User: The target is the DUF982 domain-containing protein from a Neorhizobium species.

Target sequence: MDNPKVATVKVRLPGEGAYRELTSIVDLADALMKEWPFEGSSPARYRARVKCLDAMNGLCGPEDARTAFIAACREAGIDFVSGWSVCLKRRSEF

Starting nanobody, numbered sequentially along the chain: QVQLVESGGGLVQAGASLRLSCAASGSSAYSGLASTGWYRQAPGKQRELVAAIHTATDEPNYADSVKGRFTISRDRAKNMVYLQMNSLKPEDTAVYYCNFVWLEESKFKDSWGQGTQVTVSS

The predicted pose of the binder on its target:
């Protein structure tokens, strides 16, 4: 199957010292499934997983999945950097 | 290994209903990120999504062309996926394929059935 690209999101998962670059639907899905800080479900995490599947099935654009992924990061308190979100953070501080 | 076998296709008149069934053996071994659903392909056209369901939440999603007419469902205990097709149109004529999409080892993988023909006459 194709692996649609997305605009870069950098994340720092718990226990990691450096940011990891995520640039595709597979990258987003892997993070949501394998390395999320809690094994239990959360609404935004589940929505992001569904959006990754929707993007693979052609039901939405890959950037819709990226948007849902960022919401999941905010819900979980995961540190992240993205082009658009970085601009918003700079208004308030890094 | 996921094996998929469709049934329930046939020739019907416009406005009729059909129910497609898919036996999806081996799909319960994949408890992670996965979807199951139906695609269709008319001769000379690209395969297109009809409906999909997320296996963990049973949340369905539909192509715009079938919303309100088609309903996807599944029976988790029997590993069956169904597509109820109401108000059929000649434009729905296609081979319908059941599929299973899952994330494994940092790759999205898919498995497909052999297909079942649906023909809608005017």
């Amino acid at each position: 199957m194709d692996n649609p690209k997305v605009a870069t999101v950098k994340v720092r998962l718990p226990g990691e010292g450096a940011y990891r670059e995520l640039t595709s639907i597979v990258d987003l899905a892997d993070a949501l499934m394998k390395e999320w800080p809690f094994e239990g479900s959360s609404p935004a995490r589940y929505r992001a997983r569904v959006k990754c599947l929707d993007a693979m099935n052609g039901l939405c654009g890959p950037e819709d999945a990226r948007t849902a992924f960022i919401a999941a990061c905010r819900e979980a308190g995961i540190d992240f950097v993205s082009g658009w979100s970085v601009c918003l953070k700079r208004r308030s501080e890094f | 290994q996921v094996q998929l076998v469709e049934s329930g296709g046939g020739l019907v008149q416009a406005g009729a209903s059909l129910r497609l069934s898919c036996a999806a053996s081996g799909s319960s071994a994949y408890s992670g990120l996965a979807s199951t659903g139906w695609y269709r392909q008319a001769p000379g056209k690209q395969r297109e999504l009809v409906a999909a369901i997320h296996t963990a939440t049973d949340e369905p999603n539909y192509a715009d062309s079938v919303k309100g007419r088609f309903t996807i469902s599944r029976d988790r205990a029997k590993n069956m996926v169904y597509l109820q097709m109401n108000s059929l149109k000649p434009e729905d004529t296609a081979v319908y394929y059941c599929n299973f999409v899952w994330l494994e080892e940092s790759k999205f993988k898919d498995s497909w059935g052999q297909g079942t023909q649906v023909t809608v006459s005017s």

Reply: Every structure and binding outcome here comes from computation, and none has been measured.

User: With the starting design as the reference, what do the binder replacements Ser35Thr and Asp110Ser do?

Reply: Computed binding goes down sharply. In the reference, Ser35 in CDR1 touches target Leu53 and hydrogen-bonds to target Asn57, while Asp110 in CDR3 rests against target Met1. The variant has no reliable pose. Threonine keeps the hydroxyl but adds a methyl that may crowd the site, though either replacement could be responsible.

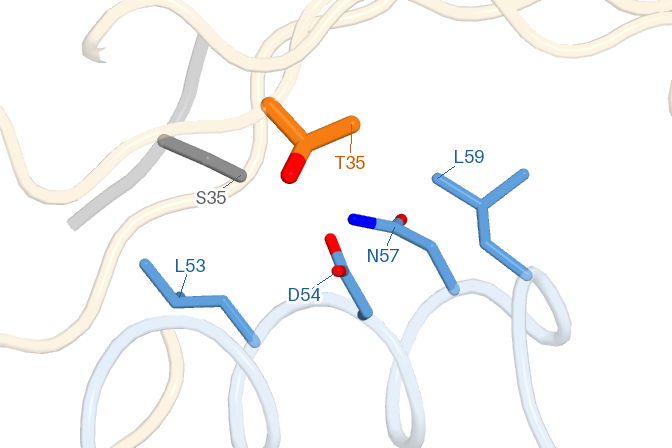
Ser35Thr near target Leu53, Asp54, Asn57 and Leu59, with the old side chain gray, the new one orange and target residues blue. Each close-up shows one of several predicted models, with close polar atoms joined by dashes; the text follows the consensus of the predictions, so the two can differ.

User: What about Gly32Leu with Val101Trp?

Reply: The pair is predicted to bind worse. Position 32 in CDR1 only grazes target Met33 either way. In CDR3, Trp101 keeps valine's contact with target Met1, reaches Met56 and hydrogen-bonds to Asn57. Other contacts form too, but binder Ser106 loses its bond to target Lys34, and binder Phe108 leaves target Ile25. The bulky indole may unsettle its loop, although its effect isn't isolated.

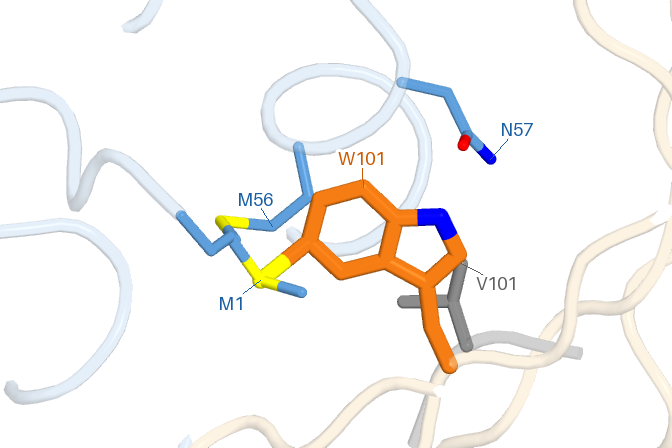
Val101Trp with target Met1, Met56 and Asn57.

User: How does Ser35Leu fare alone?

Reply: It is a much poorer predicted binder, with no dependable placement on the target. Leucine cannot make serine's hydrogen bond to target Asn57, and it needs more room beside target Leu53. Taken with the threonine variant, this suggests a position suited to a very small polar side chain.

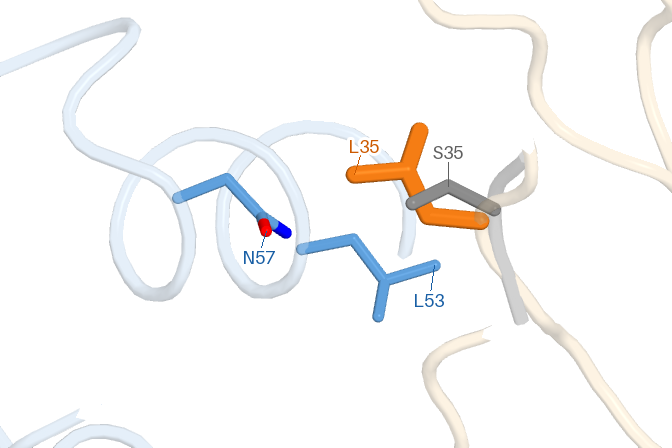
Ser35Leu beside target Leu53 and Asn57.

User: And Gly32Asp?

Reply: The calculation strongly disfavors it. Gly32 only skims target Met33, yet the variant cannot be docked with confidence. The contacts don't explain this; an added charge or a change in CDR1's shape might.

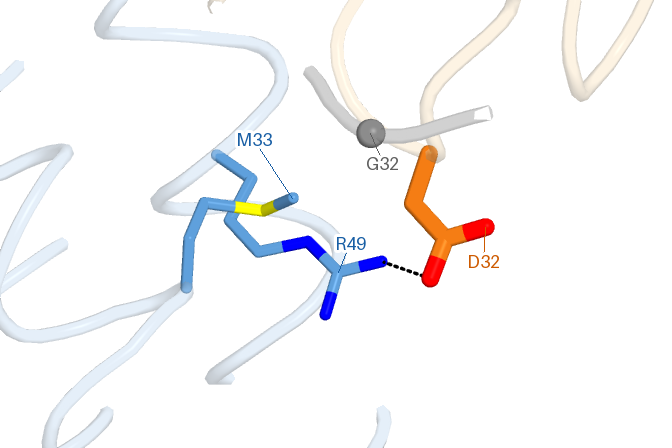
Gly32Asp near target Met33 and Arg49.

User: What happens with His54Val, Ser106Tyr and Lys109Met together?

Reply: The modelled interface deteriorates badly, leaving no trustworthy pose. His54 in CDR2 normally lies against target Val50 and Leu53, Ser106 hydrogen-bonds to target Asp30 and Lys34, and Lys109 in CDR3 hardly reaches target Met1. Valine may be too short to stand in for the histidine ring, but the three effects can't be separated.

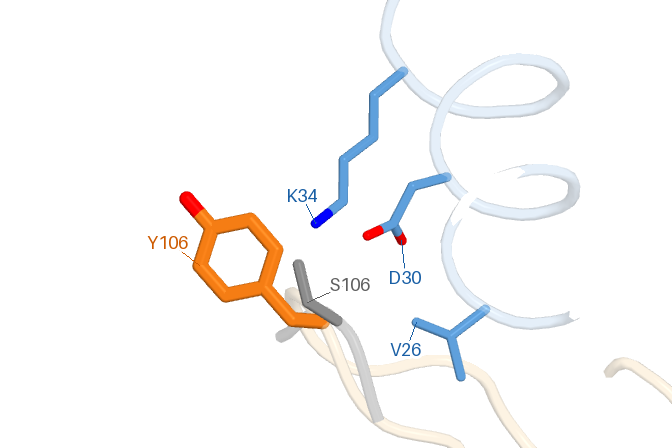
Ser106Tyr, laid onto the reference pose, with target Val26, Asp30 and Lys34.

User: Suppose the step is Ser106Phe with Asp110Met.

Reply: Computed binding falls a long way, and no convincing complex emerges. Phenylalanine lacks the hydroxyl that bonds to target Asp30 and Lys34, and methionine removes the charge beside target Met1. Asp110 lies close to that chain's amino terminus, where an acid could be useful, but neither replacement can be singled out.

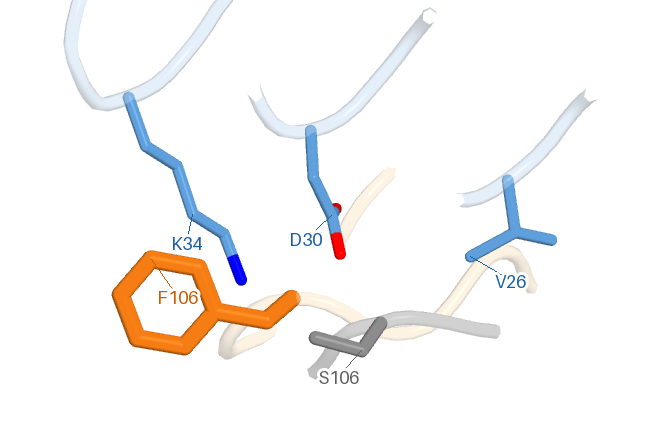
Ser106Phe, overlaid on the reference pose, near target Val26, Asp30 and Lys34.

User: What does Lys109Trp do?

Reply: This variant is predicted to bind far worse, and its position on the target is uncertain. Lys109 has only a glancing contact with target Met1, so lost contacts offer little explanation. A large aromatic in place of a flexible, charged residue might alter how CDR3 folds.

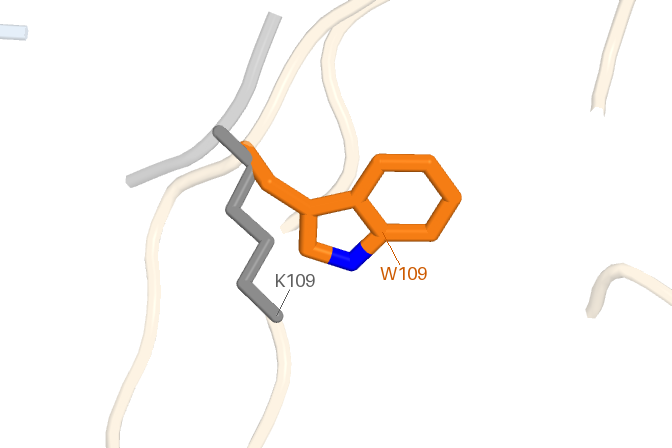
Lys109Trp on the reference pose, with no target residue close enough to draw.

User: How about Leu103Phe?

Reply: The modelled interface improves, and this becomes the reference. Leu103 in CDR3 touches only target Ala29, whereas phenylalanine spreads across Val26, Ala29, Asp30 and Met33 on that helix. Alanine's small side chain probably leaves a shallow hollow that a flat ring covers well. The gain comes even though binder Ser106 loses its hydrogen bond to target Lys34.

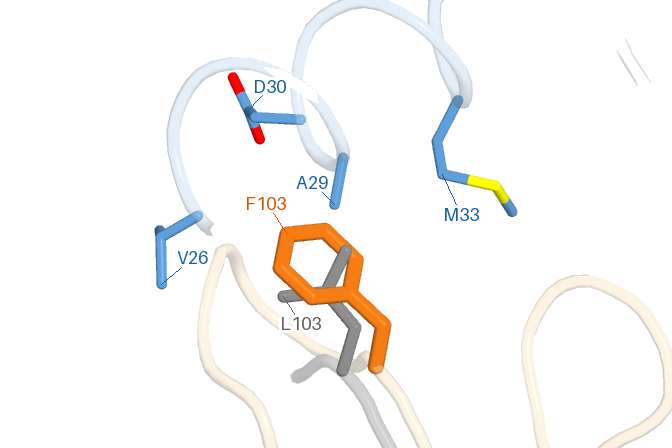
Leu103Phe against target Val26, Ala29, Asp30 and Met33.

User: What follows from Ala56Glu with Ser106Leu?

Reply: The result is a better predicted binder, so both replacements join Phe103 in the reference. Ala56 in CDR2 has no steady contact, but glutamate reaches target Tyr46 and forms a salt bridge with target Arg49. Leu106 trades serine's hydrogen bond to target Asp30 for packing against it, and binder Phe108 picks up contact with target Met1. The new charge pair is a plausible cause, though it isn't tested alone.

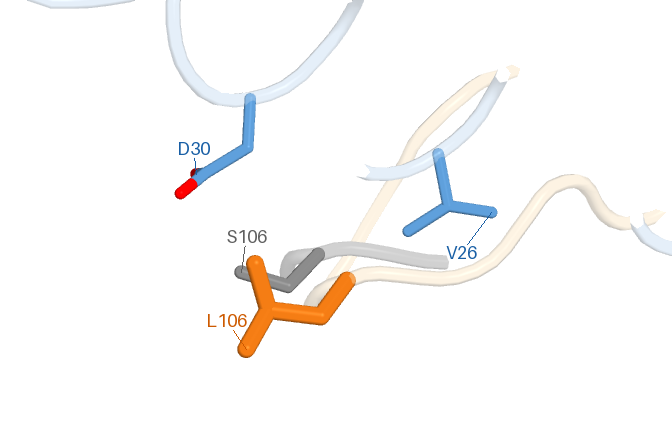
Ser106Leu beside target Val26 and Asp30.

User: And His54Trp, Glu56Trp and Asp110Met?

Reply: They are heavily disfavored by the calculation, which finds no secure pose. In the reference, His54 sits on target Val50 and Leu53 and hydrogen-bonds to target Asp54. Two tryptophans may overcrowd CDR2 against this helix, and the one at 56 cannot form the salt bridge to target Arg49. The acid beside target Met1 goes too, so the cause is unresolved.

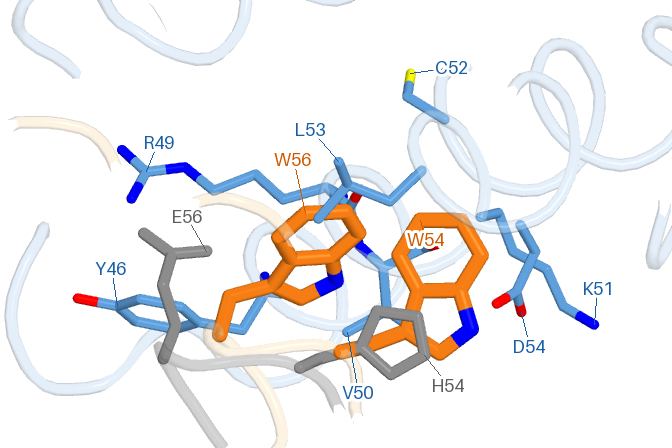
His54Trp and Glu56Trp, laid onto the reference pose, along target Tyr46 and Arg49 through Asp54.

User: What does Leu106Tyr do by itself?

Reply: Computed binding stays about level, and the reference keeps leucine. Tyrosine retains the contact with target Asp30, adds Val26 and hydrogen-bonds to Asp27. These may be exposed contacts that bring little over contact with water. In this background, at least, an aromatic fits at 106.

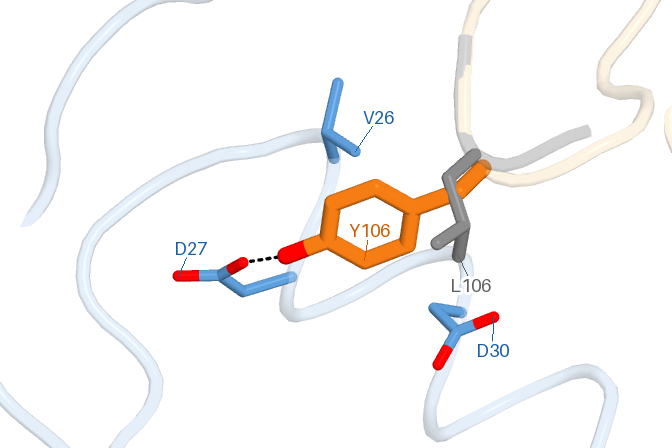
Leu106Tyr with target Val26, Asp27 and Asp30.

User: What about Phe103Ala, Leu106Arg and Asp110Thr?

Reply: The design is predicted to bind much worse, without a credible docking arrangement. Alanine removes the ring covering target Val26, Ala29, Asp30 and Met33, which is a likely cost. Arginine could in principle pair with target Asp30, but nothing shows that it does, and replacing Asp110 beside target Met1 may also contribute.

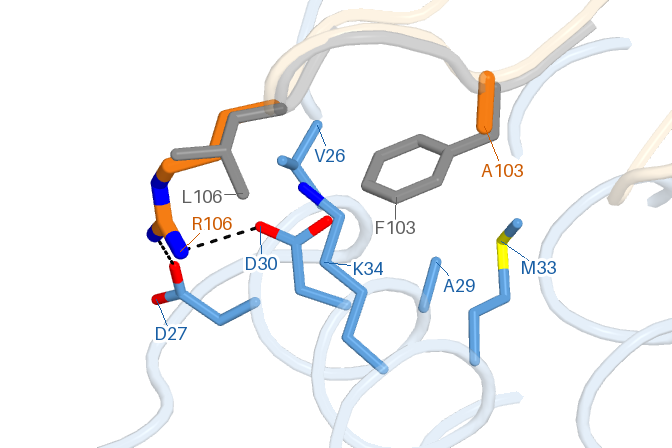
Phe103Ala and Leu106Arg near target Val26, Asp27, Ala29, Asp30, Met33 and Lys34.

User: How does Leu33Phe compare?

Reply: It is about as good a predicted binder as the reference, which stays unchanged. Leu33 in CDR1 already spans two target helices, touching Ala29 and Met33 on one and Arg49 and Leu53 on the other. Phenylalanine keeps these and adds Cys52, while binder Glu56 packs more against target Arg49. Either hydrophobic side chain seems to fill the space adequately.

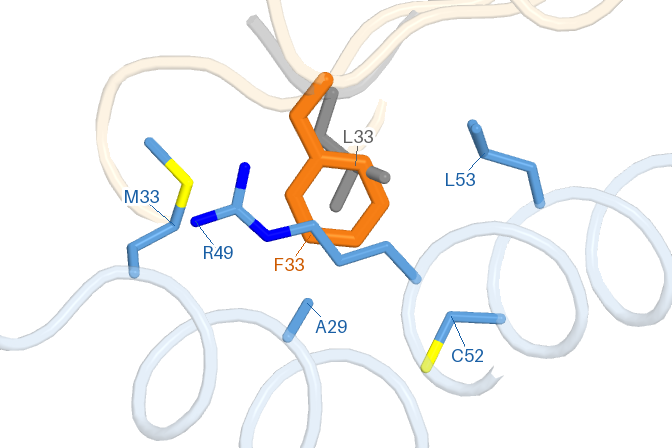
Leu33Phe among target Ala29, Met33, Arg49, Cys52 and Leu53.

User: And if Leu33Phe comes with Glu56Leu and Phe108Ile?

Reply: Computed binding drops steeply, and the pose becomes unreliable. Since Phe33 is tolerated alone, suspicion falls on the other two. Leu56 cannot pair with the charge of target Arg49. Phe108 in CDR3 covers target Met1, Ile25, Val26, Ala29, Leu53 and Met56, a broad nonpolar patch that the smaller, branched isoleucine probably cannot fill.

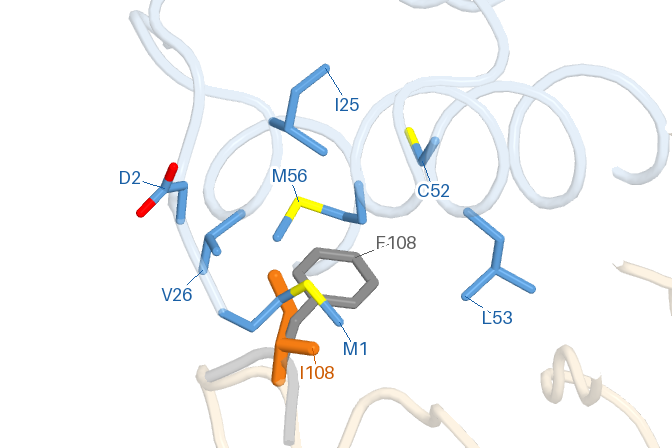
Phe108Ile with target Met1, Asp2, Ile25, Val26, Cys52, Leu53 and Met56.

User: What comes of Ala34Trp, His54Thr and Val101Ile?

Reply: The modelled interface deteriorates. Trp34 in CDR1 only brushes target Leu53, as alanine does, and Ile101 simply keeps the contact with target Met1. Thr54 still touches target Leu53 but loses Val50 and the hydrogen bond to Asp54, probably for lack of reach. Binder Leu33 also leaves target Ala29, and binder Phe108 leaves target Leu53.

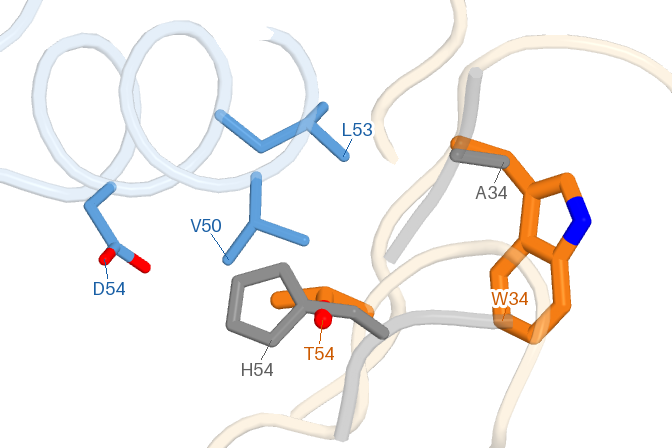
His54Thr and Ala34Trp near target Val50, Leu53 and Asp54.

User: How do Leu33Phe, His54Tyr and Val101Leu fare together?

Reply: This combination is favored by the calculation, and all three enter the reference. Phe33 again adds target Cys52. Tyr54 preserves histidine's packing on target Val50 and Leu53 and its hydrogen bond to Asp54. Leu101 keeps target Met1 and reaches Leu53, which binder Phe108 lets go. In CDR2, Thr57 and Glu59 gain hydrogen bonds to target Tyr46. Phe33 alone makes little difference, so the gain probably involves Tyr54, Leu101 or their combination with it.

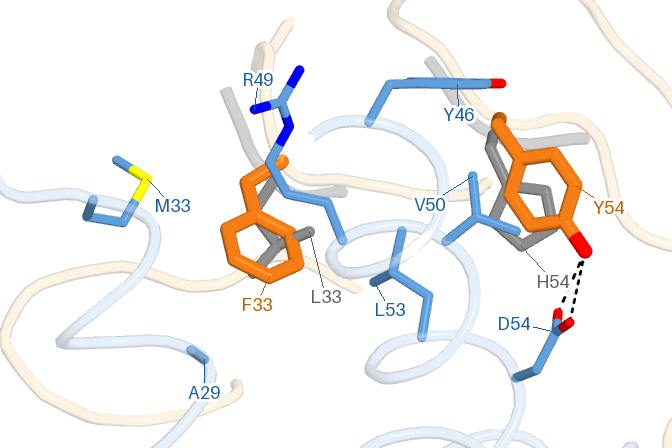
Leu33Phe and His54Tyr with target Ala29, Met33, Tyr46, Arg49, Val50, Leu53 and Asp54.

User: What about Gly32Pro, Ala34Gly and Leu106Gly?

Reply: Computed binding is essentially unchanged, so the reference stands. Pro32 loses glycine's faint contact with target Arg49, and position 34 still just skirts target Leu53. Gly106 gives up leucine's packing on target Asp30, keeping only a light touch there and on Val26. Unless the effects cancel, these side chains contribute little.

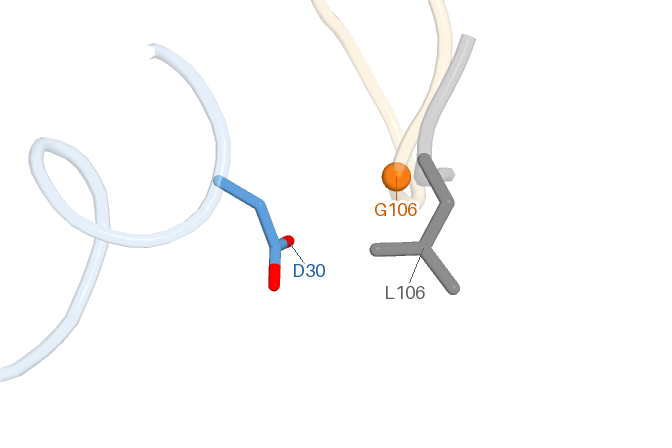
Leu106Gly beside target Asp30.

User: And Leu101Ile with Phe103Ile?

Reply: That makes a far poorer predicted binder. Ile101 keeps target Met1 but loses Leu53, and Ile103 keeps target Ala29 and Met33 but loses Val26 and Asp30. Binder Leu49 in the framework and Asn61 in CDR2 also lose contact with target Asn57 and Leu59, respectively. Both replacements remain hydrophobic, so shape and reach probably matter: isoleucine branches near the backbone and covers less of the target here.

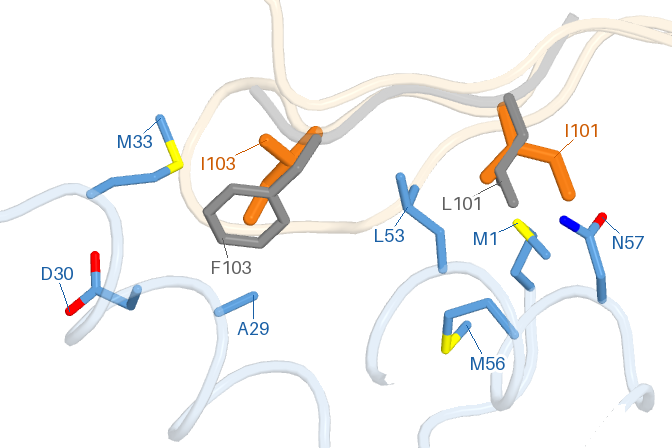
Phe103Ile and Leu101Ile with target Met1, Ala29, Asp30, Met33, Leu53, Met56 and Asn57.

User: Which design is best overall, and what does this target want?

Reply: The best carries Leu33Phe, His54Tyr, Ala56Glu, Val101Leu, Leu103Phe and Ser106Leu. It is predicted to bind far better than the starting design, with a confidently modelled interface.

Its sequence is: QVQLVESGGGLVQAGASLRLSCAASGSSAYSGFASTGWYRQAPGKQRELVAAIYTETDEPNYADSVKGRFTISRDRAKNMVYLQMNSLKPEDTAVYYCNFLWFEELKFKDSWGQGTQVTVSS

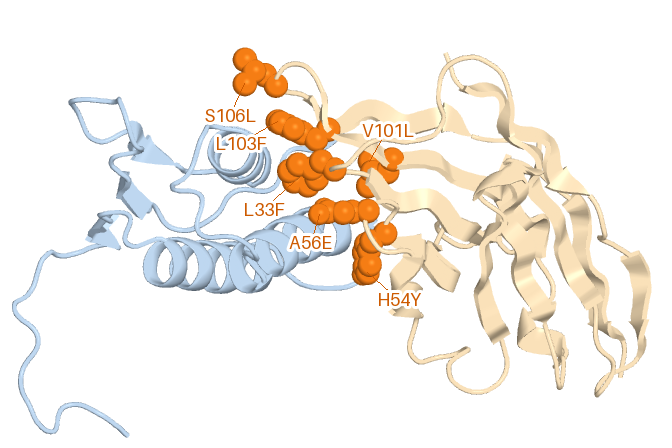
The whole final complex, with the target pale blue, the binder pale orange and side chains that differ from the start as orange spheres.

The predictions favor broad hydrophobic coverage of the target's helices. Binder Phe103, the only gain traced to a single replacement, covers target Val26, Ala29, Asp30 and Met33, while Phe108 covers target Ile25, Val26, Ala29 and Met56. Leucine or phenylalanine suits binder position 33, and leucine at 101 links target Met1 and Leu53.

Around that core, they favor matched polar partners: small Ser35 and framework Tyr39 bonding to target Asn57, a tyrosine or histidine ring at 54 reaching target Val50 and Asp54, and Glu56 pairing with target Arg49, with Thr57 and Glu59 bonding to target Tyr46. Binder position 106 appears permissive.

The calculation disfavors leucine at binder position 35, aspartate at 32 and tryptophan at 109, even though the last two positions scarcely meet the target. Designs that shrink Phe103 or Phe108, put valine, threonine or tryptophan at 54, or replace Glu56 or Asp110 are also predicted to bind worse, though always with other replacements present. Extra contacts alone do not guarantee better computed binding.